Student: The antibody covers a mixed hydrophobic and polar patch of strands, loops and helices on its target, a bacterial restriction alleviation protein of the Lar family.

The target sequence is: MAEDKKHNCHVCGLYSEDLPWGKDGQSPTYIICDCCGVEFGNEDYTVESTKKYREEWIKKGAPWFISKAKPLNWSLERQLMNIPNKFK

The starting Fv is: VH: EVQLVQSGAEVKKPGSSVKVSCKASGGSFGYDFYSWVRQAPGQGLEWMGGIFPIKGTINYAQKFQGRVTITADESTSTAYMELSSLRSEDTAVYYCARLQYDEKKRRIQEASWGQGTLVTVSS VL: NFMLTQPHSVSESPGKTVTISCTRSSGSIGSRFVYWYQQRPGSAPTTVIYRNNQRPSGVPDRFSGSIDSSSNSASLTISGLKTEDEADYYCQSGEGFSKIYVFGGGTKLTVL

Co-folded model of the target and the binder:
């Protein structure tokens, strides 16, 4: 069974209890990702814009938008594995 | 309600610098994005740059790169914009604007604008 | 790099509807949110539309925003025009957190 990863930010792969783009994957929440700071439905609207935002975010050192939400022993490399395949 | 209060009008000579302040009241200063926008007499709005204070992230419009410095002081909830090497065409009203982050809704709300600061550059 | 182009001026009678366009020169209009600001003479701008079509508290529902992918433009629509709507209107868009916010050139609305 293919996993669609609807709980994962398209930019950075952060898991969220919310569904960033809703159950249908077409209903953006406009929530700001705690990790990469993307606004769901804005910068992640297309595959191209998602990759562009990710590249710039990584270039800046992959800073967390909500610093206090950053887990101990966080790994950028491991989190990027959780990006839905369409947006890699 | 968040209020943005800017420093008062200034008259400057060409070649000098001006530093405009923008004090925010209410809200979470560091989670918001602050922009500086200017408007020359009879002209439109022109974005100069902005800062996310909690991240220390600063972006400048290419036109102003090298002449503008944007900073923030979290202890006083104040953003600053300094423009150097002033010329007569820098005569404008300078606005700060704030895109507010709502921590409860985890969403950006509408922008708030300061009252503007007139900077006049004349010999 | 992109530009946002607005008509220089529009006019319409009280009670009627006006639409102000904002056309993006390169890249998709839908790739980033569009904001609309109202500025009366001598005053700071105020937000009338954010995130393409959302109204701040206190903005009447006769103000609406929309996106048209086919013309690569955004629109501000003001129905039931009142003389108090006479102002300059600016659209804005940008690259989000990345770097650049761009304003349209502004539109002077006259209510005759």
């Amino acid at each position: 069974m293919a996993e669609d990863k609807k709980h994962n930010c398209h930019v950075c792969g952060l898991y969220s209890e919310d569904l960033p783009w809703g159950k249908d994957g077409q209903s953006p929440t406009y929530i700001i990702c705690d990790c990469c700071g993307v606004e769901f439905g804005n910068e992640d609207y297309t595959v191209e814009s998602t990759k562009k935002y990710r590249e710039e975010w990584i270039k800046k050192g992959a800073p967390w938008f909500i610093s206090k939400a950053k887990p101990l022993n966080w790994s950028l490399e491991r989190q990027l594995m959780n990006i839905p395949n369409k947006f890699k | 309600e968040v209020q943005l209060v800017q420093s008062g009008a200034e008259v400057k000579k060409p070649g000098s610098s001006v530093k405009v302040s923008c004090k925010a009241s209410g809200g979470s200063f560091g989670y918001d994005f602050y922009s500086w926008v200017r408007q020359a007499p009879g002209q439109g709005l022109e974005w100069m740059g902005g800062i996310f204070p909690i991240k220390g992230t600063i972006n400048y419009a290419q036109k102003f790169q090298g002449r503008v410095t944007i900073t923030a002081d979290e202890s006083t909830s104040t953003a600053y914009m300094e423009l150097s090497s002033l010329r007569s065409e820098d005569t404008a009203v300078y606005y700060c604007a704030r895109l507010q982050y709502d921590e409860k809704k985890r969403r950006i709300q509408e922008a708030s604008w300061g009252q503007g600061t007139l900077v006049t550059v004349s010999s | 790099n992109f530009m946002l182009t607005q008509p220089h001026s529009v006019s319409e009678s009280p009670g009627k509807t006006v639409t102000i366009s904002c056309t993006r020169s390169s890249g998709s209009i839908g790739s980033r949110f569009v904001y609309w600001y109202q500025q009366r003479p001598g005053s700071a701008p105020t937000t009338v539309i954010y995130r393409n079509n959302q109204r701040p508290s206190g903005v009447p529902d006769r103000f609406s925003g929309s996106i048209d992918s086919s013309s690569n433009s955004a629109s501000l629509t003001i129905s039931g025009l009142k003389t108090e709507d006479e102002a300059d209107y600016y659209c804005q868009s940008g690259e989000g957190f990345s770097k650049i916010y761009v304003f349209g050139g502004g539109t002077k609305l006259t209510v005759l």

How do they meet?

Tutor: The structures are models, and every effect on binding is calculated rather than measured. Numbering is sequential along each chain, with antibody residues marked heavy or light. Heavy Y31, K55 and Y101 gather on the target's hydrophobic I32, F65 and I66. Heavy R106 pairs with target D18 and D34, while the light chain lies over target Y30, E39, N42 and E43.

Student: What happens with heavy Y101V and R106Y?

Tutor: Predicted affinity falls sharply, so the start remains the baseline. Heavy Y101 rests on target I32, F65 and I66, a span valine is probably too short to cover. Tyrosine at heavy 106 lacks the charge for arginine's salt bridges. The variant cannot be placed reliably, and either loss could be responsible.

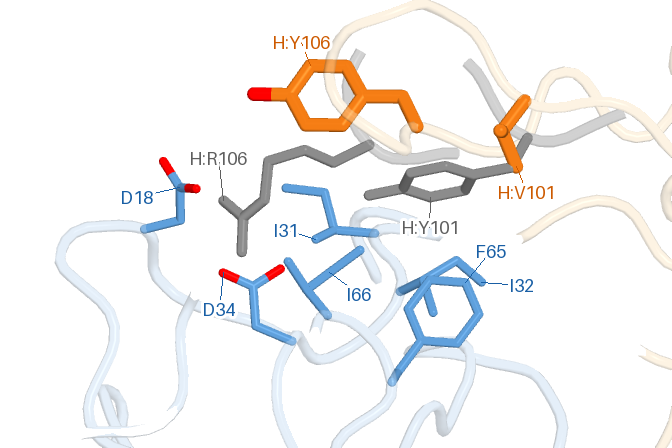
Heavy Y101V and R106Y are overlaid on the earlier pose near target D18, I32, D34, F65 and I66, with old side chains gray, new ones orange and target residues blue. These views use one predicted model apiece and draw its polar contacts as dashes; a bond that most other predictions lack is treated as absent in the text.

Student: What about heavy Y31Q with R106Y?

Tutor: This pair is expected to hurt badly, and its binding geometry is uncertain. Besides losing the arginine, it trades a ring lying against target I66 for a polar amide, probably a poorer partner for isoleucine.

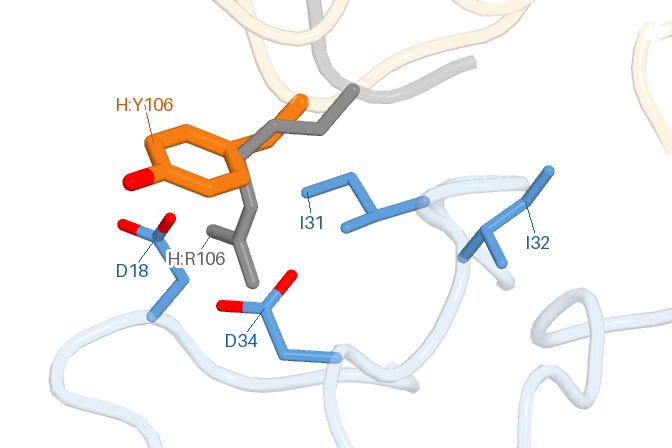
Heavy R106Y is shown with target D18, I31, I32 and D34.

Student: And heavy Y31M with E103Y?

Tutor: Predicted affinity hardly moves, and the baseline stays. Methionine contacts target F65 as well as I66, suggesting that another hydrophobic side chain can serve here. Heavy E103 only grazes target K68, and its replacement finds no lasting partner.

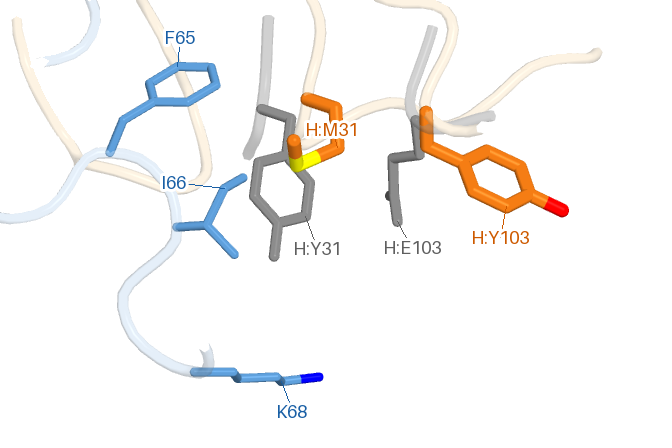
Heavy Y31M and E103Y appear with target F65, I66 and K68.

Student: How does light R51M fare?

Tutor: It is expected to help and becomes the baseline. The arginine only brushes target Y30 and E39, and methionine makes no stable contact. Elsewhere, heavy F52 now meets target I32, and heavy R107 meets target Y30. Removing a poorly paired charge may let the antibody settle differently.

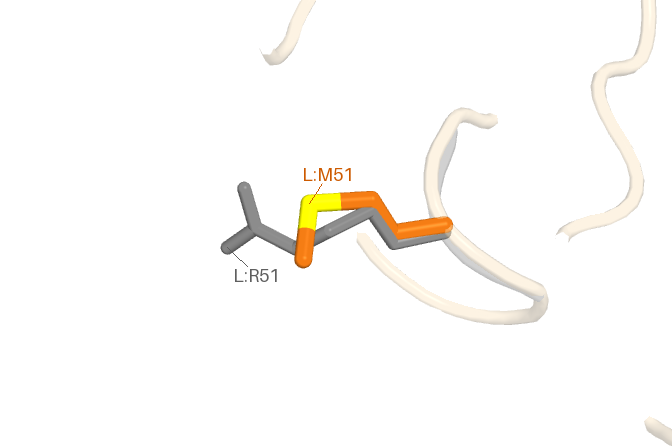
Light R51M is shown with the old binder overlaid on the new pose and no target residue close enough to draw.

Student: From there, what do heavy R106Y and light F97L do?

Tutor: The calculation strongly disfavors them and yields no dependable pose. The charge facing target D18 and D34 goes, as does the light-chain ring against target N42 and Y45. These steep drops all share heavy R106Y, which makes it the suspect, though none isolates it.

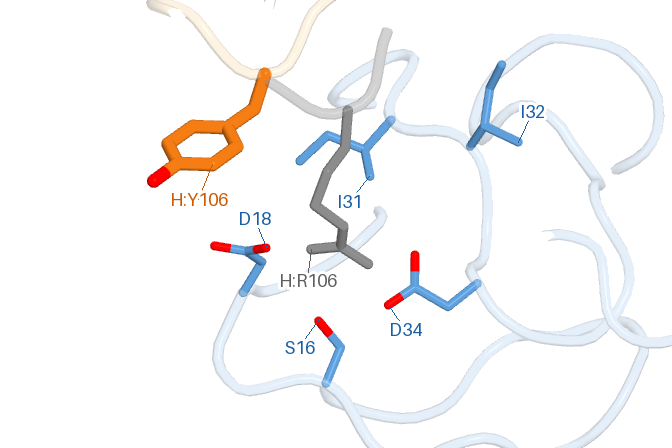
Heavy R106Y is overlaid on the earlier pose beside target S16, D18, I31, I32 and D34.

Student: What about light G96V with F97G?

Tutor: Predicted affinity rises, and both carry forward. Valine reaches target Y45, where the old glycine merely skims N42, while light 97 keeps only faint contact. Light R32 gains contact with target Y30, and light K99 a backbone hydrogen bond to target N42. Shifting the bulk along this CDR-L3 loop may improve its fit, but the credit belongs to the pair.

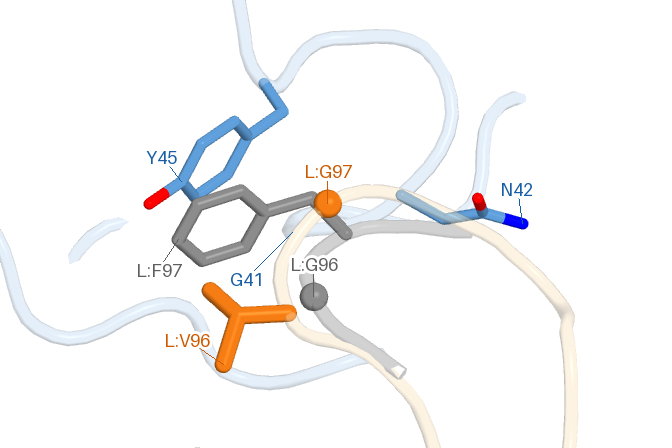
Light G96V and F97G appear near target G41, N42 and Y45, with the old binder overlaid on the new pose.

Student: And heavy I108L with light K99Y?

Tutor: Together they are expected to enhance affinity, giving a new baseline. Heavy 108 stays at the fringe of target I32. Light 99 exchanges a salt bridge to target E39 and a backbone bond to N42 for a hydrogen bond to E39 and packing against E43. Light R32 shifts from target Y30 to N42, and the light G30 backbone bonds to target Y30. Tyrosine plausibly suits the site by offering both a hydroxyl and a broad surface, though its share is not isolated.

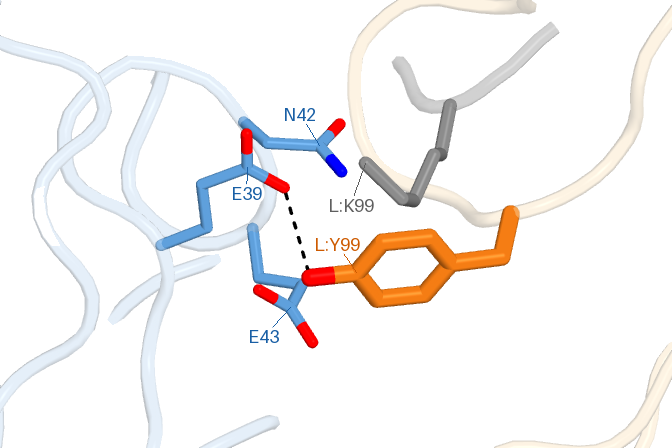
Light K99Y is shown with target E39, N42 and E43.

Student: What comes of heavy F52W with light R32D?

Tutor: That variant is computed to be unfavorable. Tryptophan covers target I32 and F65 just as phenylalanine does, while aspartate loses the arginine's hydrogen bond and packing with target N42. A negative charge may be unwelcome near target E39 and E43, although the larger ring could also contribute.

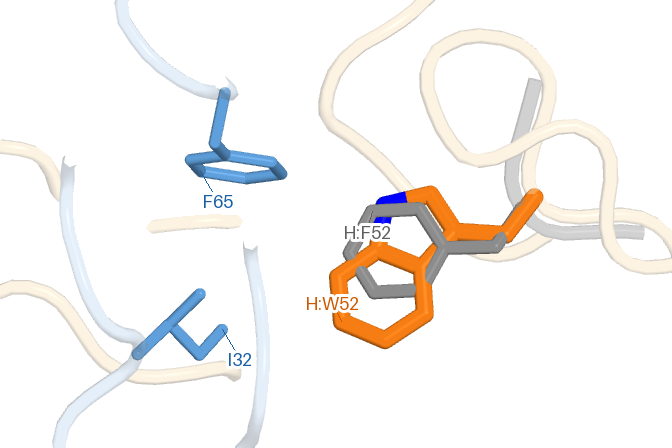
Heavy F52W is shown against target I32 and F65.

Student: And light V96N alone?

Tutor: The prediction is about level, so valine stays. Asparagine also lies against target Y45. A backbone bond forms between light G97 and target N42 as the one between light G30 and target Y30 disappears, perhaps an even trade.

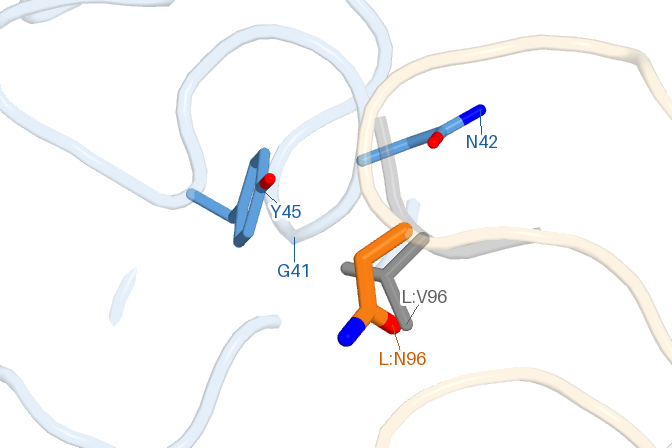
Light V96N appears beside target G41, N42 and Y45.

Student: What does light Y99N do?

Tutor: It is expected to reduce affinity. Asparagine hydrogen-bonds to target N42 but gives up E39 and E43, and a new backbone bond from heavy G56 to target K60 does not compensate. The tyrosine's reach and ring therefore seem to matter.

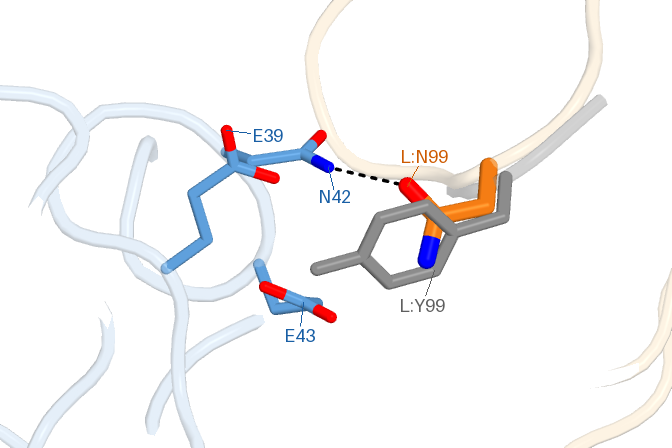
Light Y99N is shown with target E39, N42 and E43.

Student: How about heavy R106I with R107H?

Tutor: Predicted affinity falls. Isoleucine preserves the packing on target I31 and the backbone bond to I32, but not the salt bridges to D18 and D34. Histidine keeps contact with target Y30 and I31 and adds a bond to the Y30 backbone. The missing salt bridges are the likelier cause.

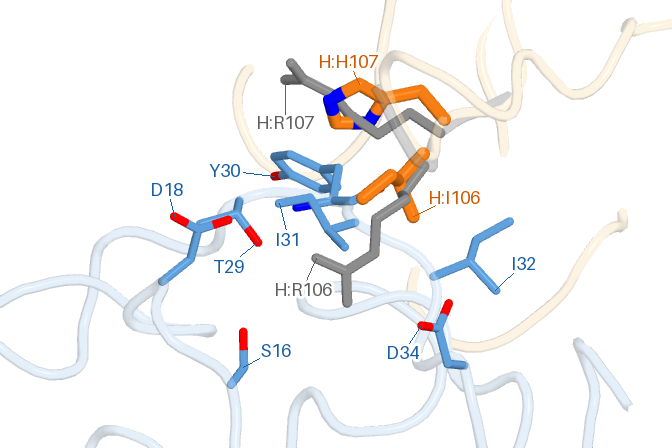
Heavy R106I and R107H appear with target D18, Y30, I31, I32 and D34.

Student: And heavy L108P with light S31K?

Tutor: The pair is disfavored by the calculation. Light 31 bonds to target Y30 through its backbone either way, and heavy 108 moves from grazing target I32 to grazing Y30. Heavy K55 loses target Y53, however, and light G30 loses its bond to target Y30. Proline may distort CDR-H3, but the contacts do not settle the cause.

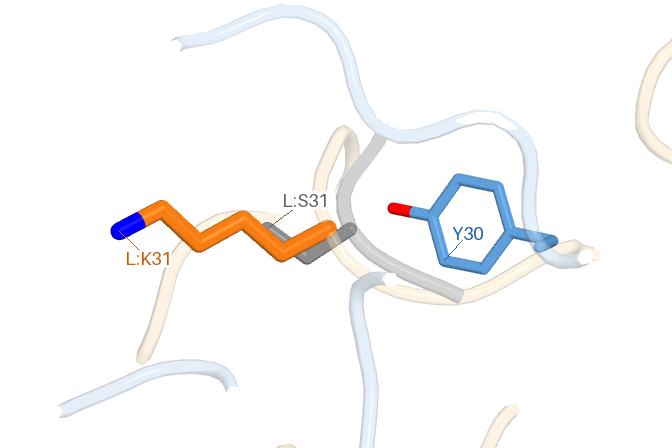
Light S31K is shown beside target Y30.

Student: What about heavy L99I with R107V?

Tutor: They are computed to be roughly neutral, and neither is kept. Heavy 99 has no persistent target contact in either form. Valine at heavy 107 retains target I31 and lets go of Y30.

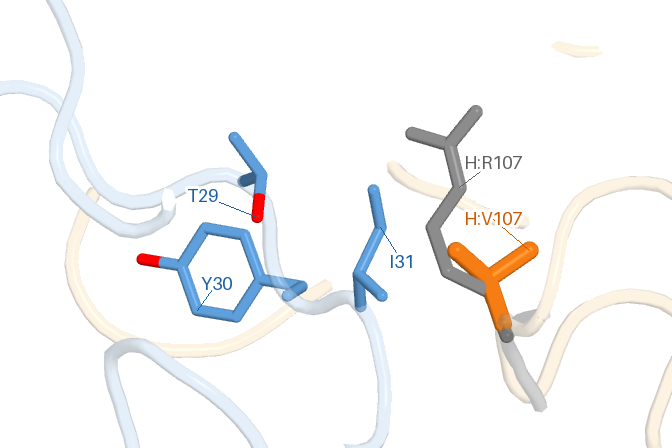
Heavy R107V appears with target T29, Y30 and I31.

Student: What happens with heavy Y31M and K55Y?

Tutor: This variant is expected to hurt. Methionine keeps the packing on target F65 and I66 but loses a hydrogen bond to the F65 backbone. Tyrosine at heavy 55 bonds to the backbone of target C36 and G37 and lies against P63 and F65, yet forfeits lysine's salt bridge to E43 and contacts with Y53 and K60. Heavy F52 also leaves target I32 and F65. Since heavy Y31M is tolerated in an earlier pairing, K55Y looks more responsible, though the baseline differs.

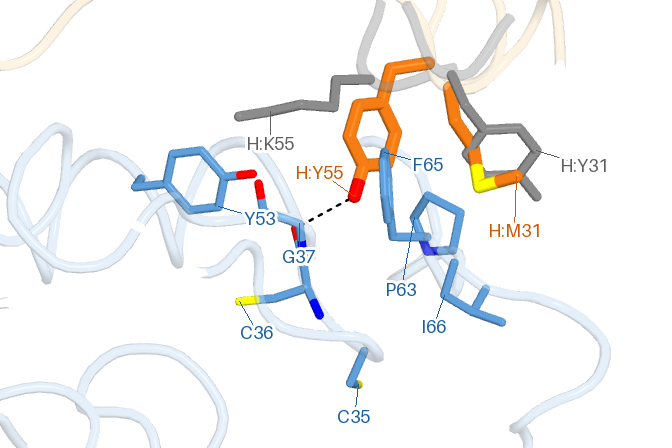
Heavy Y31M and K55Y are shown with target C36, G37, Y53, P63, F65 and I66.

Student: And heavy R107T with light V96D?

Tutor: Little changes in predicted affinity, so the baseline holds. Threonine keeps target I31 without Y30, and aspartate still rests on target Y45. That contact apparently accepts polar side chains too.

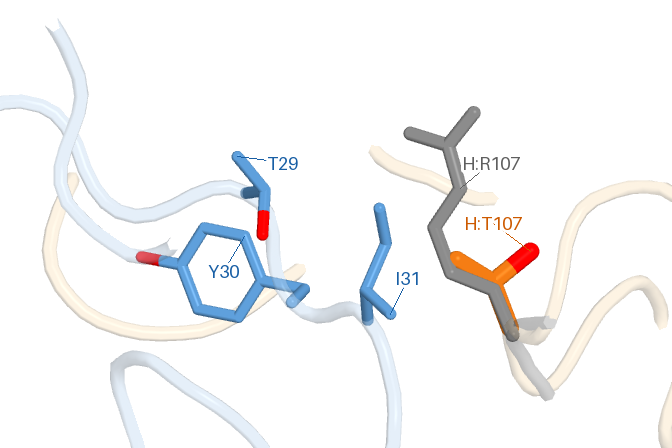
Heavy R107T appears beside target T29, Y30 and I31.

Student: What does heavy R107H do by itself?

Tutor: The calculation is essentially indifferent, and arginine stays. Histidine touches target I31 and here loses Y30. This points to heavy R106I as the costly half of their earlier pairing.

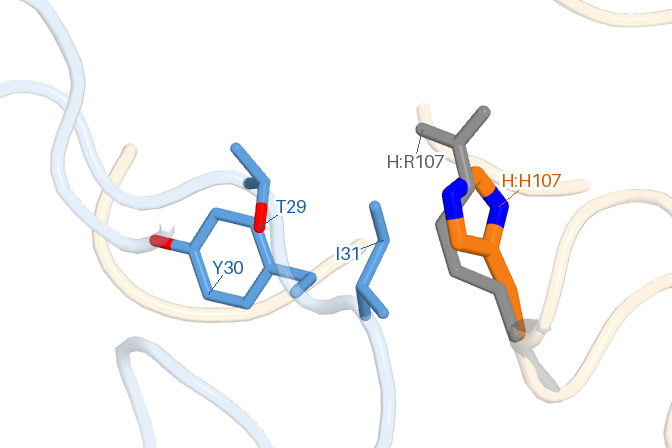
Heavy R107H is shown with target T29, Y30 and I31.

Student: And heavy R107V alone?

Tutor: Predicted affinity is about the same, leaving the baseline in place. Valine holds on to target I31, so neither the arginine's charge nor its contact with target Y30 seems necessary.

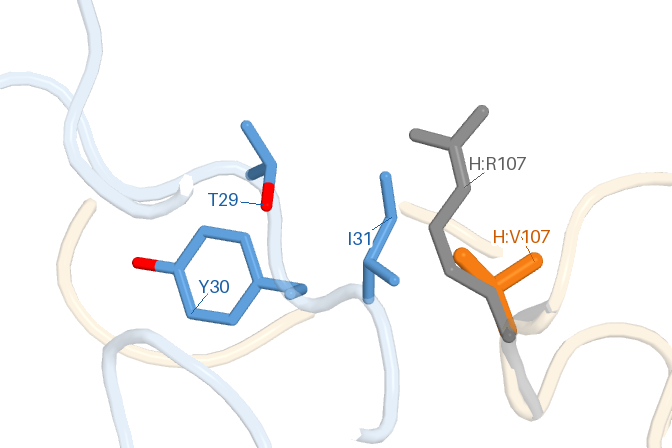
Heavy R107V is drawn near target T29, Y30 and I31.

Student: Which design comes out best overall?

Tutor: The one carrying heavy I108L and light R51M, G96V, F97G and K99Y. Its predicted affinity is far above the start's, and its interface is modelled with confidence.

Its sequence is: VH: EVQLVQSGAEVKKPGSSVKVSCKASGGSFGYDFYSWVRQAPGQGLEWMGGIFPIKGTINYAQKFQGRVTITADESTSTAYMELSSLRSEDTAVYYCARLQYDEKKRRLQEASWGQGTLVTVSS VL: NFMLTQPHSVSESPGKTVTISCTRSSGSIGSRFVYWYQQRPGSAPTTVIYMNNQRPSGVPDRFSGSIDSSSNSASLTISGLKTEDEADYYCQSGEVGSYIYVFGGGTKLTVL

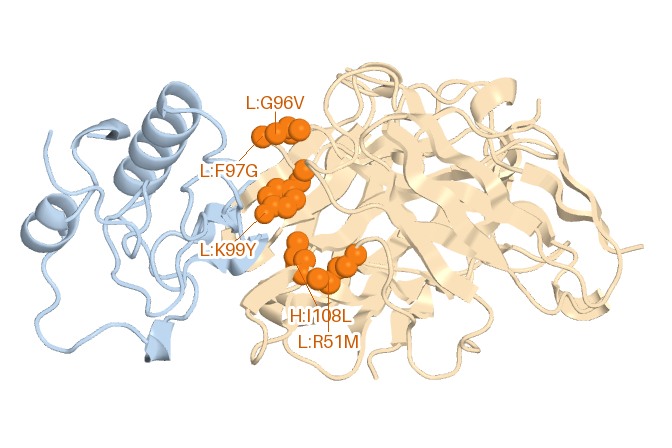
The whole complex shows the target in pale blue and the binder in pale orange, with side chains that differ from the start as orange spheres.

Student: So what does this target want from a binder?

Tutor: The predictions favor arginine at heavy 106, facing target D18 and D34, and tyrosine at light 99, reaching target E39 and E43. With less certainty, since the evidence comes from paired substitutions, they favor hydrophobic cover of target I32, F65 and I66 by heavy Y31, F52 and Y101, with heavy K55 near target E43 and light R32 at target N42. They also prefer methionine to arginine at light 51, and a compact side chain at light 96 against target Y45, followed by glycine. Heavy 107 accepts varied residues, all touching target I31. The substitutions to avoid are those that remove the charge at heavy 106 or shorten light 99 to asparagine, and probably an acid at light 32, tyrosine at heavy 55 or proline at heavy 108.